# Designing a minibinder against human C11orf68

The target was human UPF0696 protein C11orf68.

Target sequence: EDGFTAEHLAAEAMAADMDPWLVFDARTTPATELDAWLAKYPPSQVTRYGDPGSPNSEPVGWIAVYGQGYSPNSGDVQGLQAAWEALQTSGRPITPGTLRQLAITHHVLSGKWLMHLAPGFKLDHAWAGIARAVVEGQLQVAKVSPRAKEGGRQVICVYTDDFTDRLGVLEADSAIRAAGIKCLLTYKPDVYTYLGIYRANRWHLCPTLYESRFQLGGSARGSRVLDRANNVELT

Starting binder sequence: DPEEVEELIEKLIELIRRALERARRLAEEGRVDEAKWLLSKARSIASSYAELTGDPELVREVMREAVEILREIAEKTGDPKAEEALKLAEEALKSVE

Modelled complex:
Amino acid sequence: EDGFTAEHLAAEAMAADMDPWLVFDARTTPATELDAWLAKYPPSQVTRYGDPGSPNSEPVGWIAVYGQGYSPNSGDVQGLQAAWEALQTSGRPITPGTLRQLAITHHVLSGKWLMHLAPGFKLDHAWAGIARAVVEGQLQVAKVSPRAKEGGRQVICVYTDDFTDRLGVLEADSAIRAAGIKCLLTYKPDVYTYLGIYRANRWHLCPTLYESRFQLGGSARGSRVLDRANNVELT
Amino acid sequence: DPEEVEELIEKLIELIRRALERARRLAEEGRVDEAKWLLSKARSIASSYAELTGDPELVREVMREAVEILREIAEKTGDPKAEEALKLAEEALKSVE
Repeated sequence: EDGFTAEHLAAEAMAADMDPWLVFDARTTPATELDAWLAKYPPSQVTRYGDPGSPNSEPVGWIAVYGQGYSPNSGDVQGLQAAWEALQTSGRPITPGTLRQLAITHHVLSGKWLMHLAPGFKLDHAWAGIARAVVEGQLQVAKVSPRAKEGGRQVICVYTDDFTDRLGVLEADSAIRAAGIKCLLTYKPDVYTYLGIYRANRWHLCPTLYESRFQLGGSARGSRVLDRANNVELT
Repeated sequence: DPEEVEELIEKLIELIRRALERARRLAEEGRVDEAKWLLSKARSIASSYAELTGDPELVREVMREAVEILREIAEKTGDPKAEEALKLAEEALKSVE
């Protein structure tokens, strides 16, 4: 069951990256149109391949919302990949610090909070809250997977522009919680994805940098965040 | 399960082929940054294959194809971004051959 699950999910995500996306772009679309767009394209009803009865007749890889301040910048991914090949043949130890330094050197600093939800009202409600937070400027960019035929969980990705900026990552977590999200969140830097490093890898690296758990009570944050690399609670 | 492994491998190879084809098409249109993005995806997928199978040769094949695509862009357009990308791709390939 666990043997190739991460690899299958990665392959499906890559296929989705190459198919068309449904995008609400706040840089070119008035915020007043957001509610109608959300009603037209709820992620629990947008199908991956355009099934009969769905709002889309064509394949959809991702449903995305871009905020007013969204500025795409992947960094020097080619240089990152080249340096990674050289490092693998150098004989030097490969550690989380190694990946962090590669990411800094090549300016591949983006990362994302991830949440997994079953199709239905809960998913659509969570997505609507995230999309509103993006358009209102509390978050920069988010995407959600469409519904697959198998009916498995869908993923919402909420991006941040610099995983080394801990405060910025924690602010994104807080904005997600303010939108009413109570599920487990995990944070993964994009550097791992660009290098093809998933959970099962020969260096025993953990691509999950942070975990966020909803916290009841008087906490202003609404969550406990654990730094997985150092096993330290940040909140 | 050997049949699930074989299906995954075939899927990874097909995704690489699609990414390379699309990158070449974008190269023909002069869309260098998008072509580079897809080449990076193809290489990322090939790395996953190498981890799965223990065989790095597909990564090298993808790197060779990337050099060819980038050379075509650089020759056709003279775009400094394409020339820089080609130089980096050639150096990376040389380091693993």

Every structure and binding outcome here was predicted by computation, not measured.

## 1. Position 38

Valine in place of the binder's Leu38 left the modelled interface about the same. Both hydrophobic side chains, on helix 2, only grazed target Met18, so shortening this one probably cost little. The starting design remained the baseline.

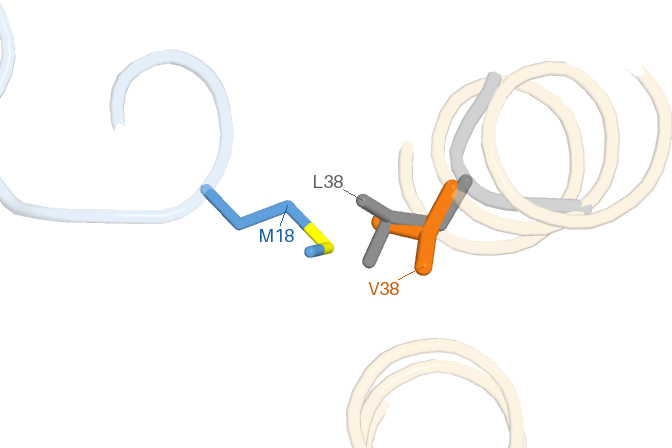
Valine in place of Leu38 near target Met18, with the old side chain gray, the new one orange and the target blue. Only one of the repeated predictions is pictured each time, with dashes for its possible hydrogen bonds; a bond that most other predictions lack is treated as absent in the text.

## 2. Positions 40, 47 and 52

With isoleucine in place of Ser40, tyrosine in place of Ser47 and methionine in place of Leu52, the modelled interface improved greatly. All three sat on helix 2. Ile40 kept the backbone hydrogen bond to target Gln81 and added packing against target Val77 and Gln78. Tyr47 rested on target Glu85, which serine had hardly reached, while Met52 took over leucine's contact with target Phe4.

Larger side chains plausibly filled space that the serines had left empty, although no replacement was tested alone. This design became the baseline.

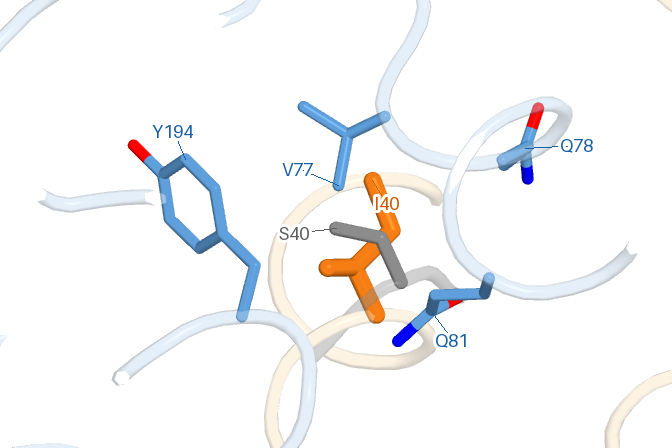
Isoleucine in place of Ser40, with target Val77, Gln78, Gln81 and Tyr194.

## 3. Positions 12, 41, 43 and 52

Serine in place of Leu12, tryptophan in place of Lys41, histidine in place of Arg43 and tyrosine in place of Met52 were together expected to reduce affinity sharply. In the baseline, Leu12 on helix 1 touched target Glu7, Met52 touched target Phe4, and Lys41 and Arg43 formed salt bridges with target Asp17 and Glu85, respectively.

The variant could not be placed reliably on the target, so its contacts were uncertain. Removing two charge pairs while adding bulky rings may have spoiled the fit. It was discarded.

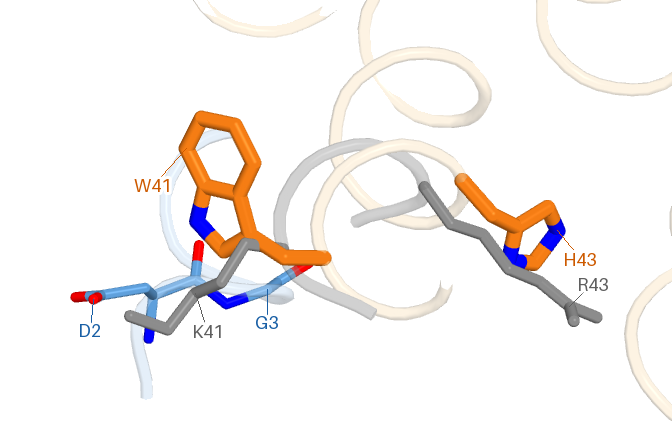
Tryptophan in place of Lys41 and histidine in place of Arg43, with the old binder laid onto the new pose and target Asp2 and Gly3 drawn.

## 4. Positions 5, 43, 44 and 48

This step put lysine in place of Val5, methionine in place of Arg43, and isoleucine in place of both Ser44 and Ser48, and the modelled interface improved slightly. Ile44 kept serine's contact with target Tyr194 and also reached target Met14, both suitable partners for a nonpolar side chain. Ile48 lost a hydrogen bond to target Glu7 but still lay against target Glu7, Gly196 and Tyr198. Lys5 stayed on target Phe4, while Met43 gave up the salt bridge to target Glu85.

The binder also shifted, and its Lys11 paired with target Glu12. The small gain probably reflected competing effects. All four replacements were carried forward.

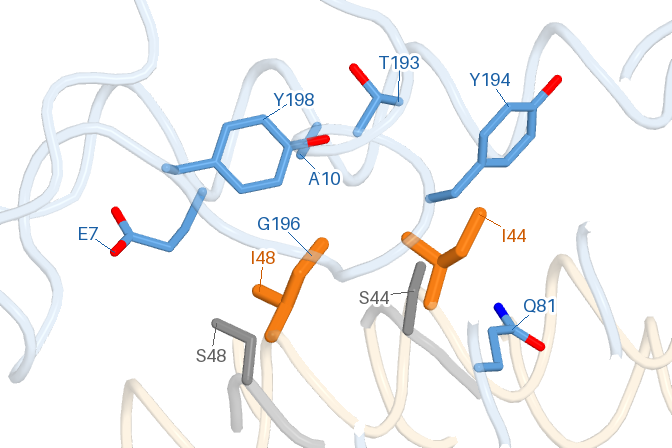
Isoleucine in place of Ser44 and Ser48, with target residues including Glu7, Tyr194, Gly196 and Tyr198.

## 5. Positions 47 and 51

With valine in place of Tyr47 and glutamine in place of Glu51, the modelled interface deteriorated. Tyr47 had spanned target Gln81, Trp84, Glu85 and Leu195, hydrogen bonding to Glu85 and the Gln81 backbone. Valine reached only Trp84. Neutral Gln51 found target Trp203 and the backbone of target Gly196, but lost glutamate's salt bridge to target Arg202. Either loss could have explained the result, and the baseline stood.

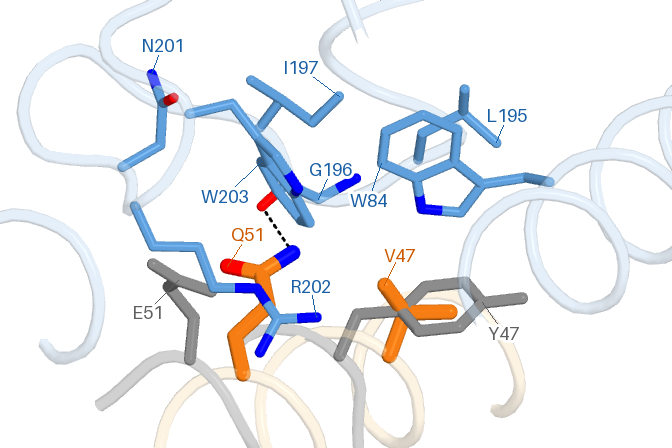
Valine in place of Tyr47 and glutamine in place of Glu51, with target residues including Trp84, Leu195, Gly196 and Arg202.

## 6. Positions 43 and 92

Arginine in place of both Met43 and Ala92 left expected affinity essentially unchanged. Arg43 restored the salt bridge to target Glu85. On helix 4, Arg92 touched target Gln78 and Ala82, whereas alanine had touched Ala82 and Glu85. A gain at one position may have offset a cost at the other. Neither replacement was kept.

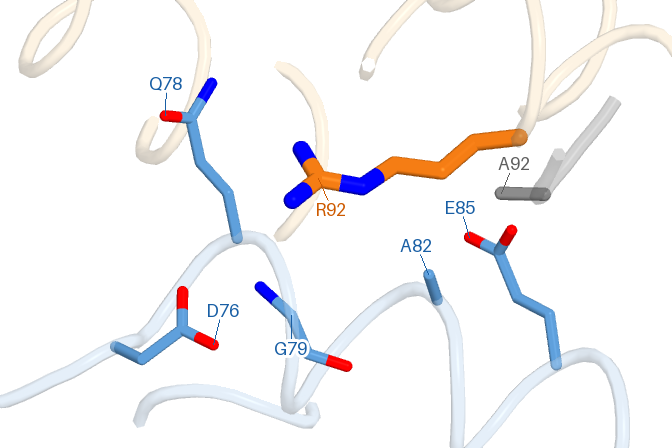
Arginine in place of Ala92, with target residues including Gln78, Ala82 and Glu85.

## 7. Positions 43 and 92 again

Arginine in place of Met43, now with lysine in place of Ala92, was expected to reduce affinity. The Arg43 salt bridge returned, but Lys92 touched only target Ala82, and binder Met63 and Val96 both lost contact with target Glu85. A long side chain at 92 may have disturbed nearby packing. The baseline was retained.

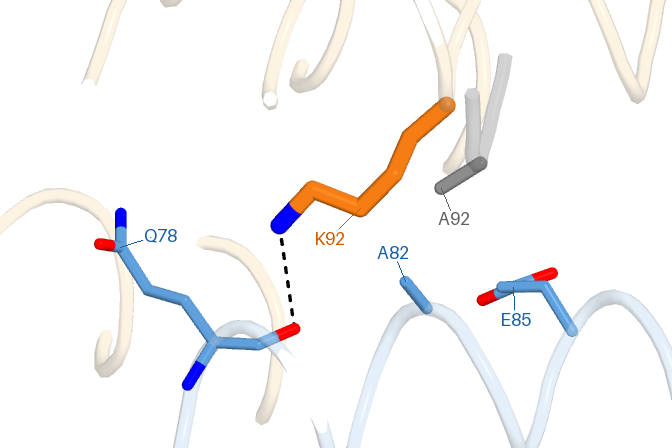
Lysine in place of Ala92, with target Gln78, Ala82 and Glu85.

## 8. Positions 36 and 43

Arginine in place of both Lys36 and Met43 was expected to enhance affinity. Where methionine had made only glancing contact, Arg43 lay against target Gln81 and paired with target Glu85. Arg36, on helix 2, touched target Gln78 less than lysine had. The restored charge pair, this time with Ala92 intact, seemed the likelier explanation, though it was not isolated. Both arginines entered the baseline.

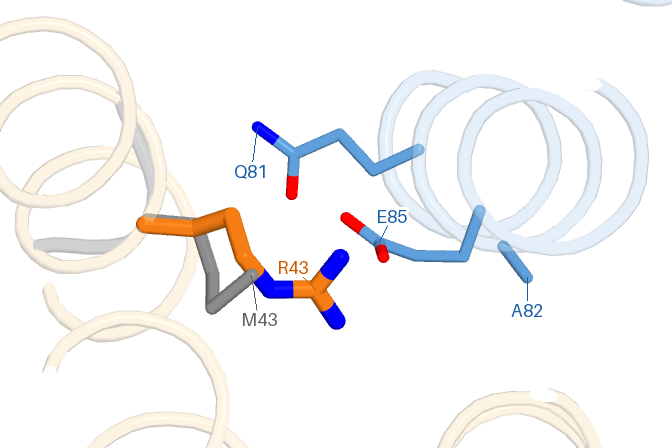
Arginine in place of Met43, with target Gln81, Ala82 and Glu85.

## 9. Positions 36 and 85

With lysine in place of Arg36 and arginine in place of Ala85, the modelled interface held steady. Lys36 made no lasting target contact. Binder Arg85, on helix 4, added packing against target Gln78 and kept alanine's backbone hydrogen bond to it, a bond that needs no particular side chain. The pair was not adopted.

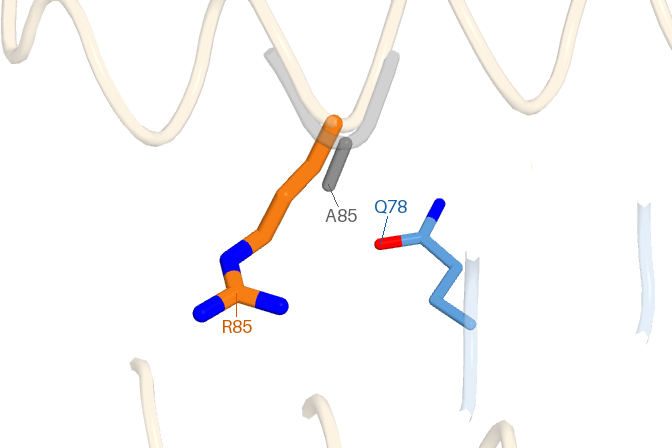
Arginine in place of binder Ala85, beside target Gln78.

## 10. Positions 36 and 92

Lysine in place of Arg36 and valine in place of Ala92 made the modelled interface deteriorate. Position 36 still only brushed target Gln78. Val92 touched target Glu85 as well as Ala82, but binder Ile40 lost its backbone hydrogen bond to target Gln81. The branched side chain may have wedged apart closely fitted helices. The baseline did not change.

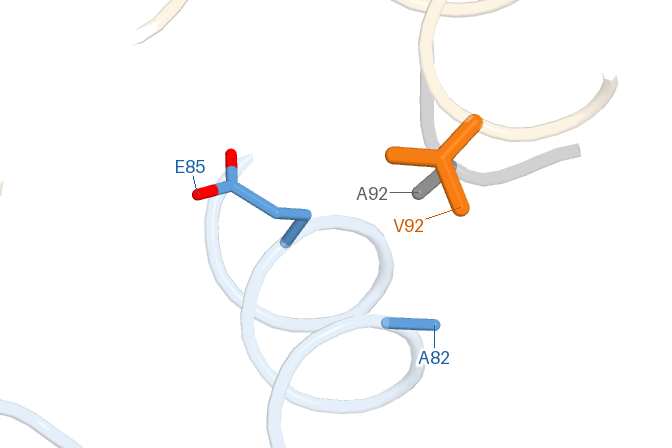
Valine in place of Ala92, with target Ala82 and Glu85.

## 11. Positions 36 and 49

Lysine in place of Arg36 and phenylalanine in place of Tyr49 improved the modelled interface slightly. Position 36 skimmed target Gln78 as before, and neither ring at 49, on helix 2, engaged the target consistently. The contacts did not explain the gain. Both replacements were carried forward.

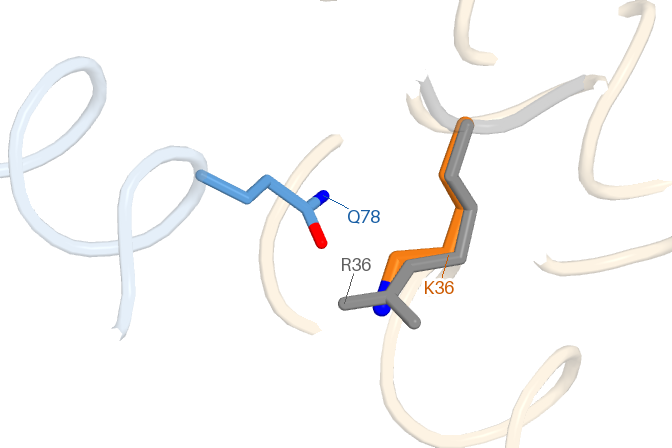
Lysine in place of Arg36, beside target Gln78.

## 12. Positions 49 and 92

With tyrosine in place of Phe49 and leucine in place of Ala92, the modelled interface deteriorated severely. Position 49 stayed off the target. Leu92, like valine, added contact with target Glu85 while other interactions gave way: Ile40's hydrogen bond to target Gln81, Arg43's salt bridge to target Glu85 and Leu88's packing against target Ala82. Crowding at 92 was again a plausible cause, and the variant was dropped.

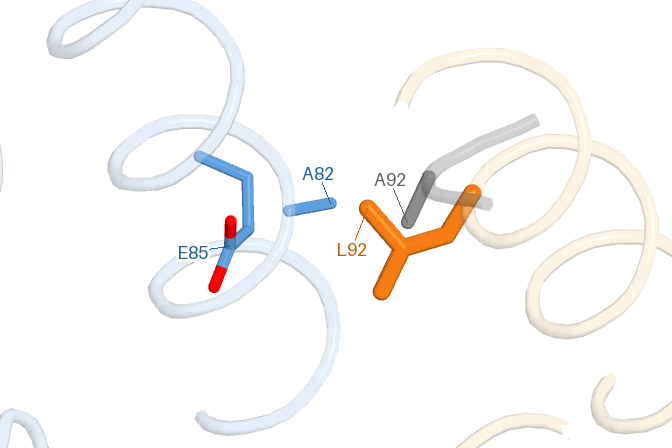
Leucine in place of Ala92, with target Ala82 and Glu85.

## 13. Positions 49 and 70

Tyrosine in place of Phe49 and glutamine in place of Leu70 made little difference to expected affinity. Tyr49 again had no stable target contact, and Gln70, on helix 3, lost only leucine's faint touch on target Gln78. The baseline stood, but the tolerance of Tyr49 here pointed to Leu92 as the main problem in the previous step.

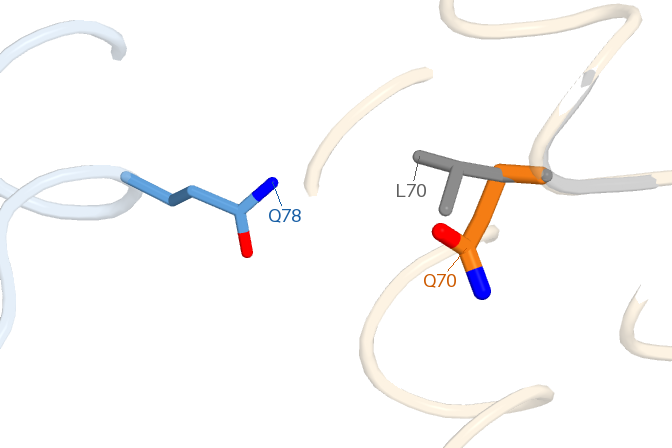
Glutamine in place of Leu70, near target Gln78.

## 14. Positions 26 and 95

Lysine in place of Leu26 and alanine in place of Ser95 left the modelled interface much as it was. Position 26, on helix 1, had no persistent target partner. On helix 4, Ser95 had grazed target Glu85, Ala86 and Thr89, and alanine grazed only Thr89. Both sites appeared peripheral, and neither replacement was kept.

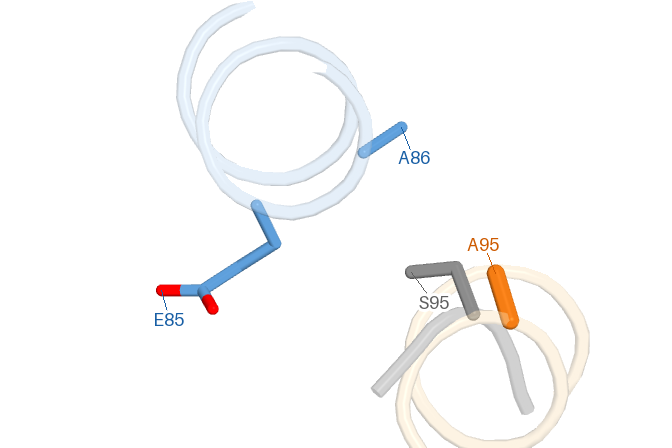
Alanine in place of Ser95, with target Glu85 and Ala86.

## 15. Positions 49 and 60

With tyrosine in place of Phe49 and glutamate in place of Arg60, expected affinity stayed level. Neither position held a target contact before or after, which probably explained why even a charge reversal on helix 3 was tolerated. The baseline was retained.

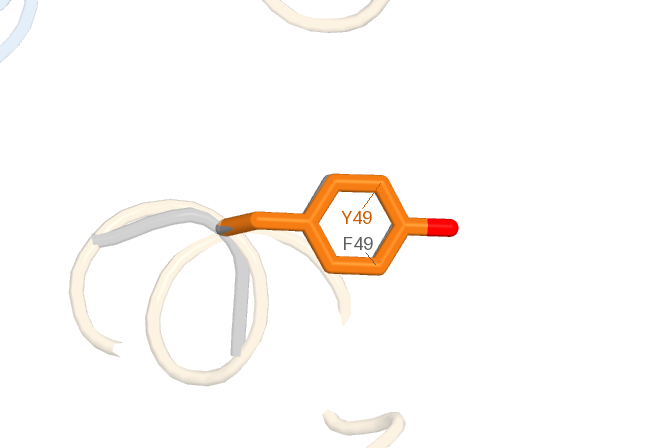
Tyrosine in place of Phe49, with no target residue close enough to draw.

## 16. Position 43

Lysine in place of Arg43 was expected to enhance affinity slightly. Lysine preserved the contact with target Gln81 and the salt bridge to target Glu85, and now also packed against that glutamate. Binder Val96 gained contact with target Thr89. Lysine's smaller charged group may have allowed a closer fit. This single replacement joined the baseline.

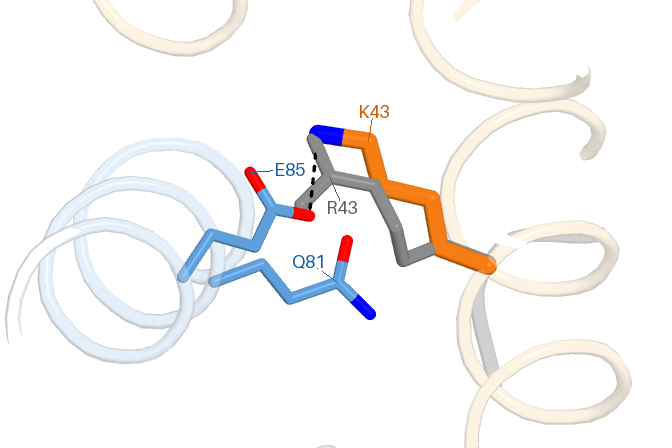
Lysine in place of Arg43, with target Gln81 and Glu85.

## 17. Positions 32, 43 and 49

Proline in place of Val32, arginine in place of Lys43 and tyrosine in place of Phe49 were expected to reduce affinity. Positions 32 and 49 stayed clear of the target. Arg43 kept the salt bridge but no longer packed against target Glu85, and binder Ser95 and Val96 lost their packing against target Ala86 and Thr89, respectively. Proline's constrained backbone may have altered helix 2, adding to the small cost of undoing the previous step. None of the three was kept.

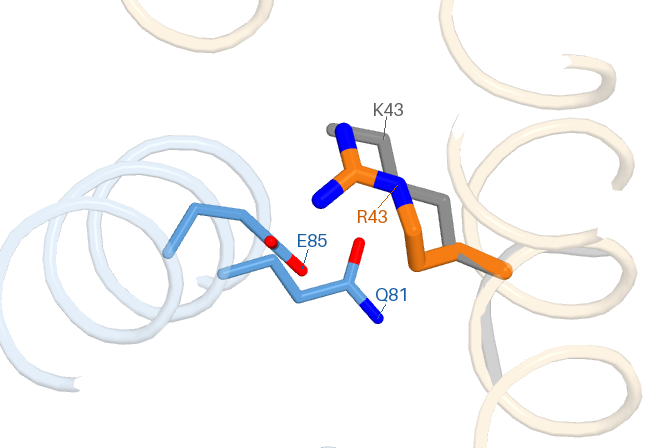
Arginine in place of Lys43, with target Gln81 and Glu85.

## The resulting design

The best design came from step 16, and its confidently modelled interface was greatly improved over the start. It carried Lys5, Ile40, Lys43, Ile44, Tyr47, Ile48, Phe49 and Met52.

Final binder sequence: DPEEKEELIEKLIELIRRALERARRLAEEGRVDEAKWLLIKAKIIAYIFAEMTGDPELVREVMREAVEILREIAEKTGDPKAEEALKLAEEALKSVE

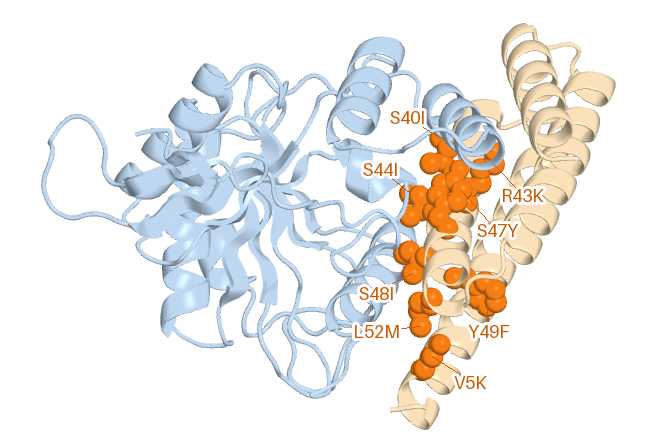
The final complex, with the target pale blue, the binder pale orange and side chains that differ from the start as orange spheres.

## What this target wanted

The predictions favored substantial nonpolar or aromatic side chains along binder helix 2: Ile40 against target Val77, Ile44 against target Met14 and Tyr194, Ile48 against target Gly196 and Tyr198, and Met52 against target Phe4. Tyr47 offered both a broad ring and a hydrogen bond to target Glu85. These residues arrived in groups, so their individual contributions remained uncertain.

Complementary charges surrounded this packing. The favored design had a positive residue at 43 for target Glu85, with lysine slightly ahead of arginine. It also paired binder Lys41, Glu51 and Lys11 with target Asp17, Arg202 and Glu12, respectively.

On helix 4, the predictions favored a small alanine at 92, opposite target Ala82. Variants with lysine, valine or especially leucine there fared worse, and the one with arginine only broke even. They also argued against combinations that shrank Tyr47 or removed the salt bridges at 41 and 51, and offered little reward for replacements away from the contact surface.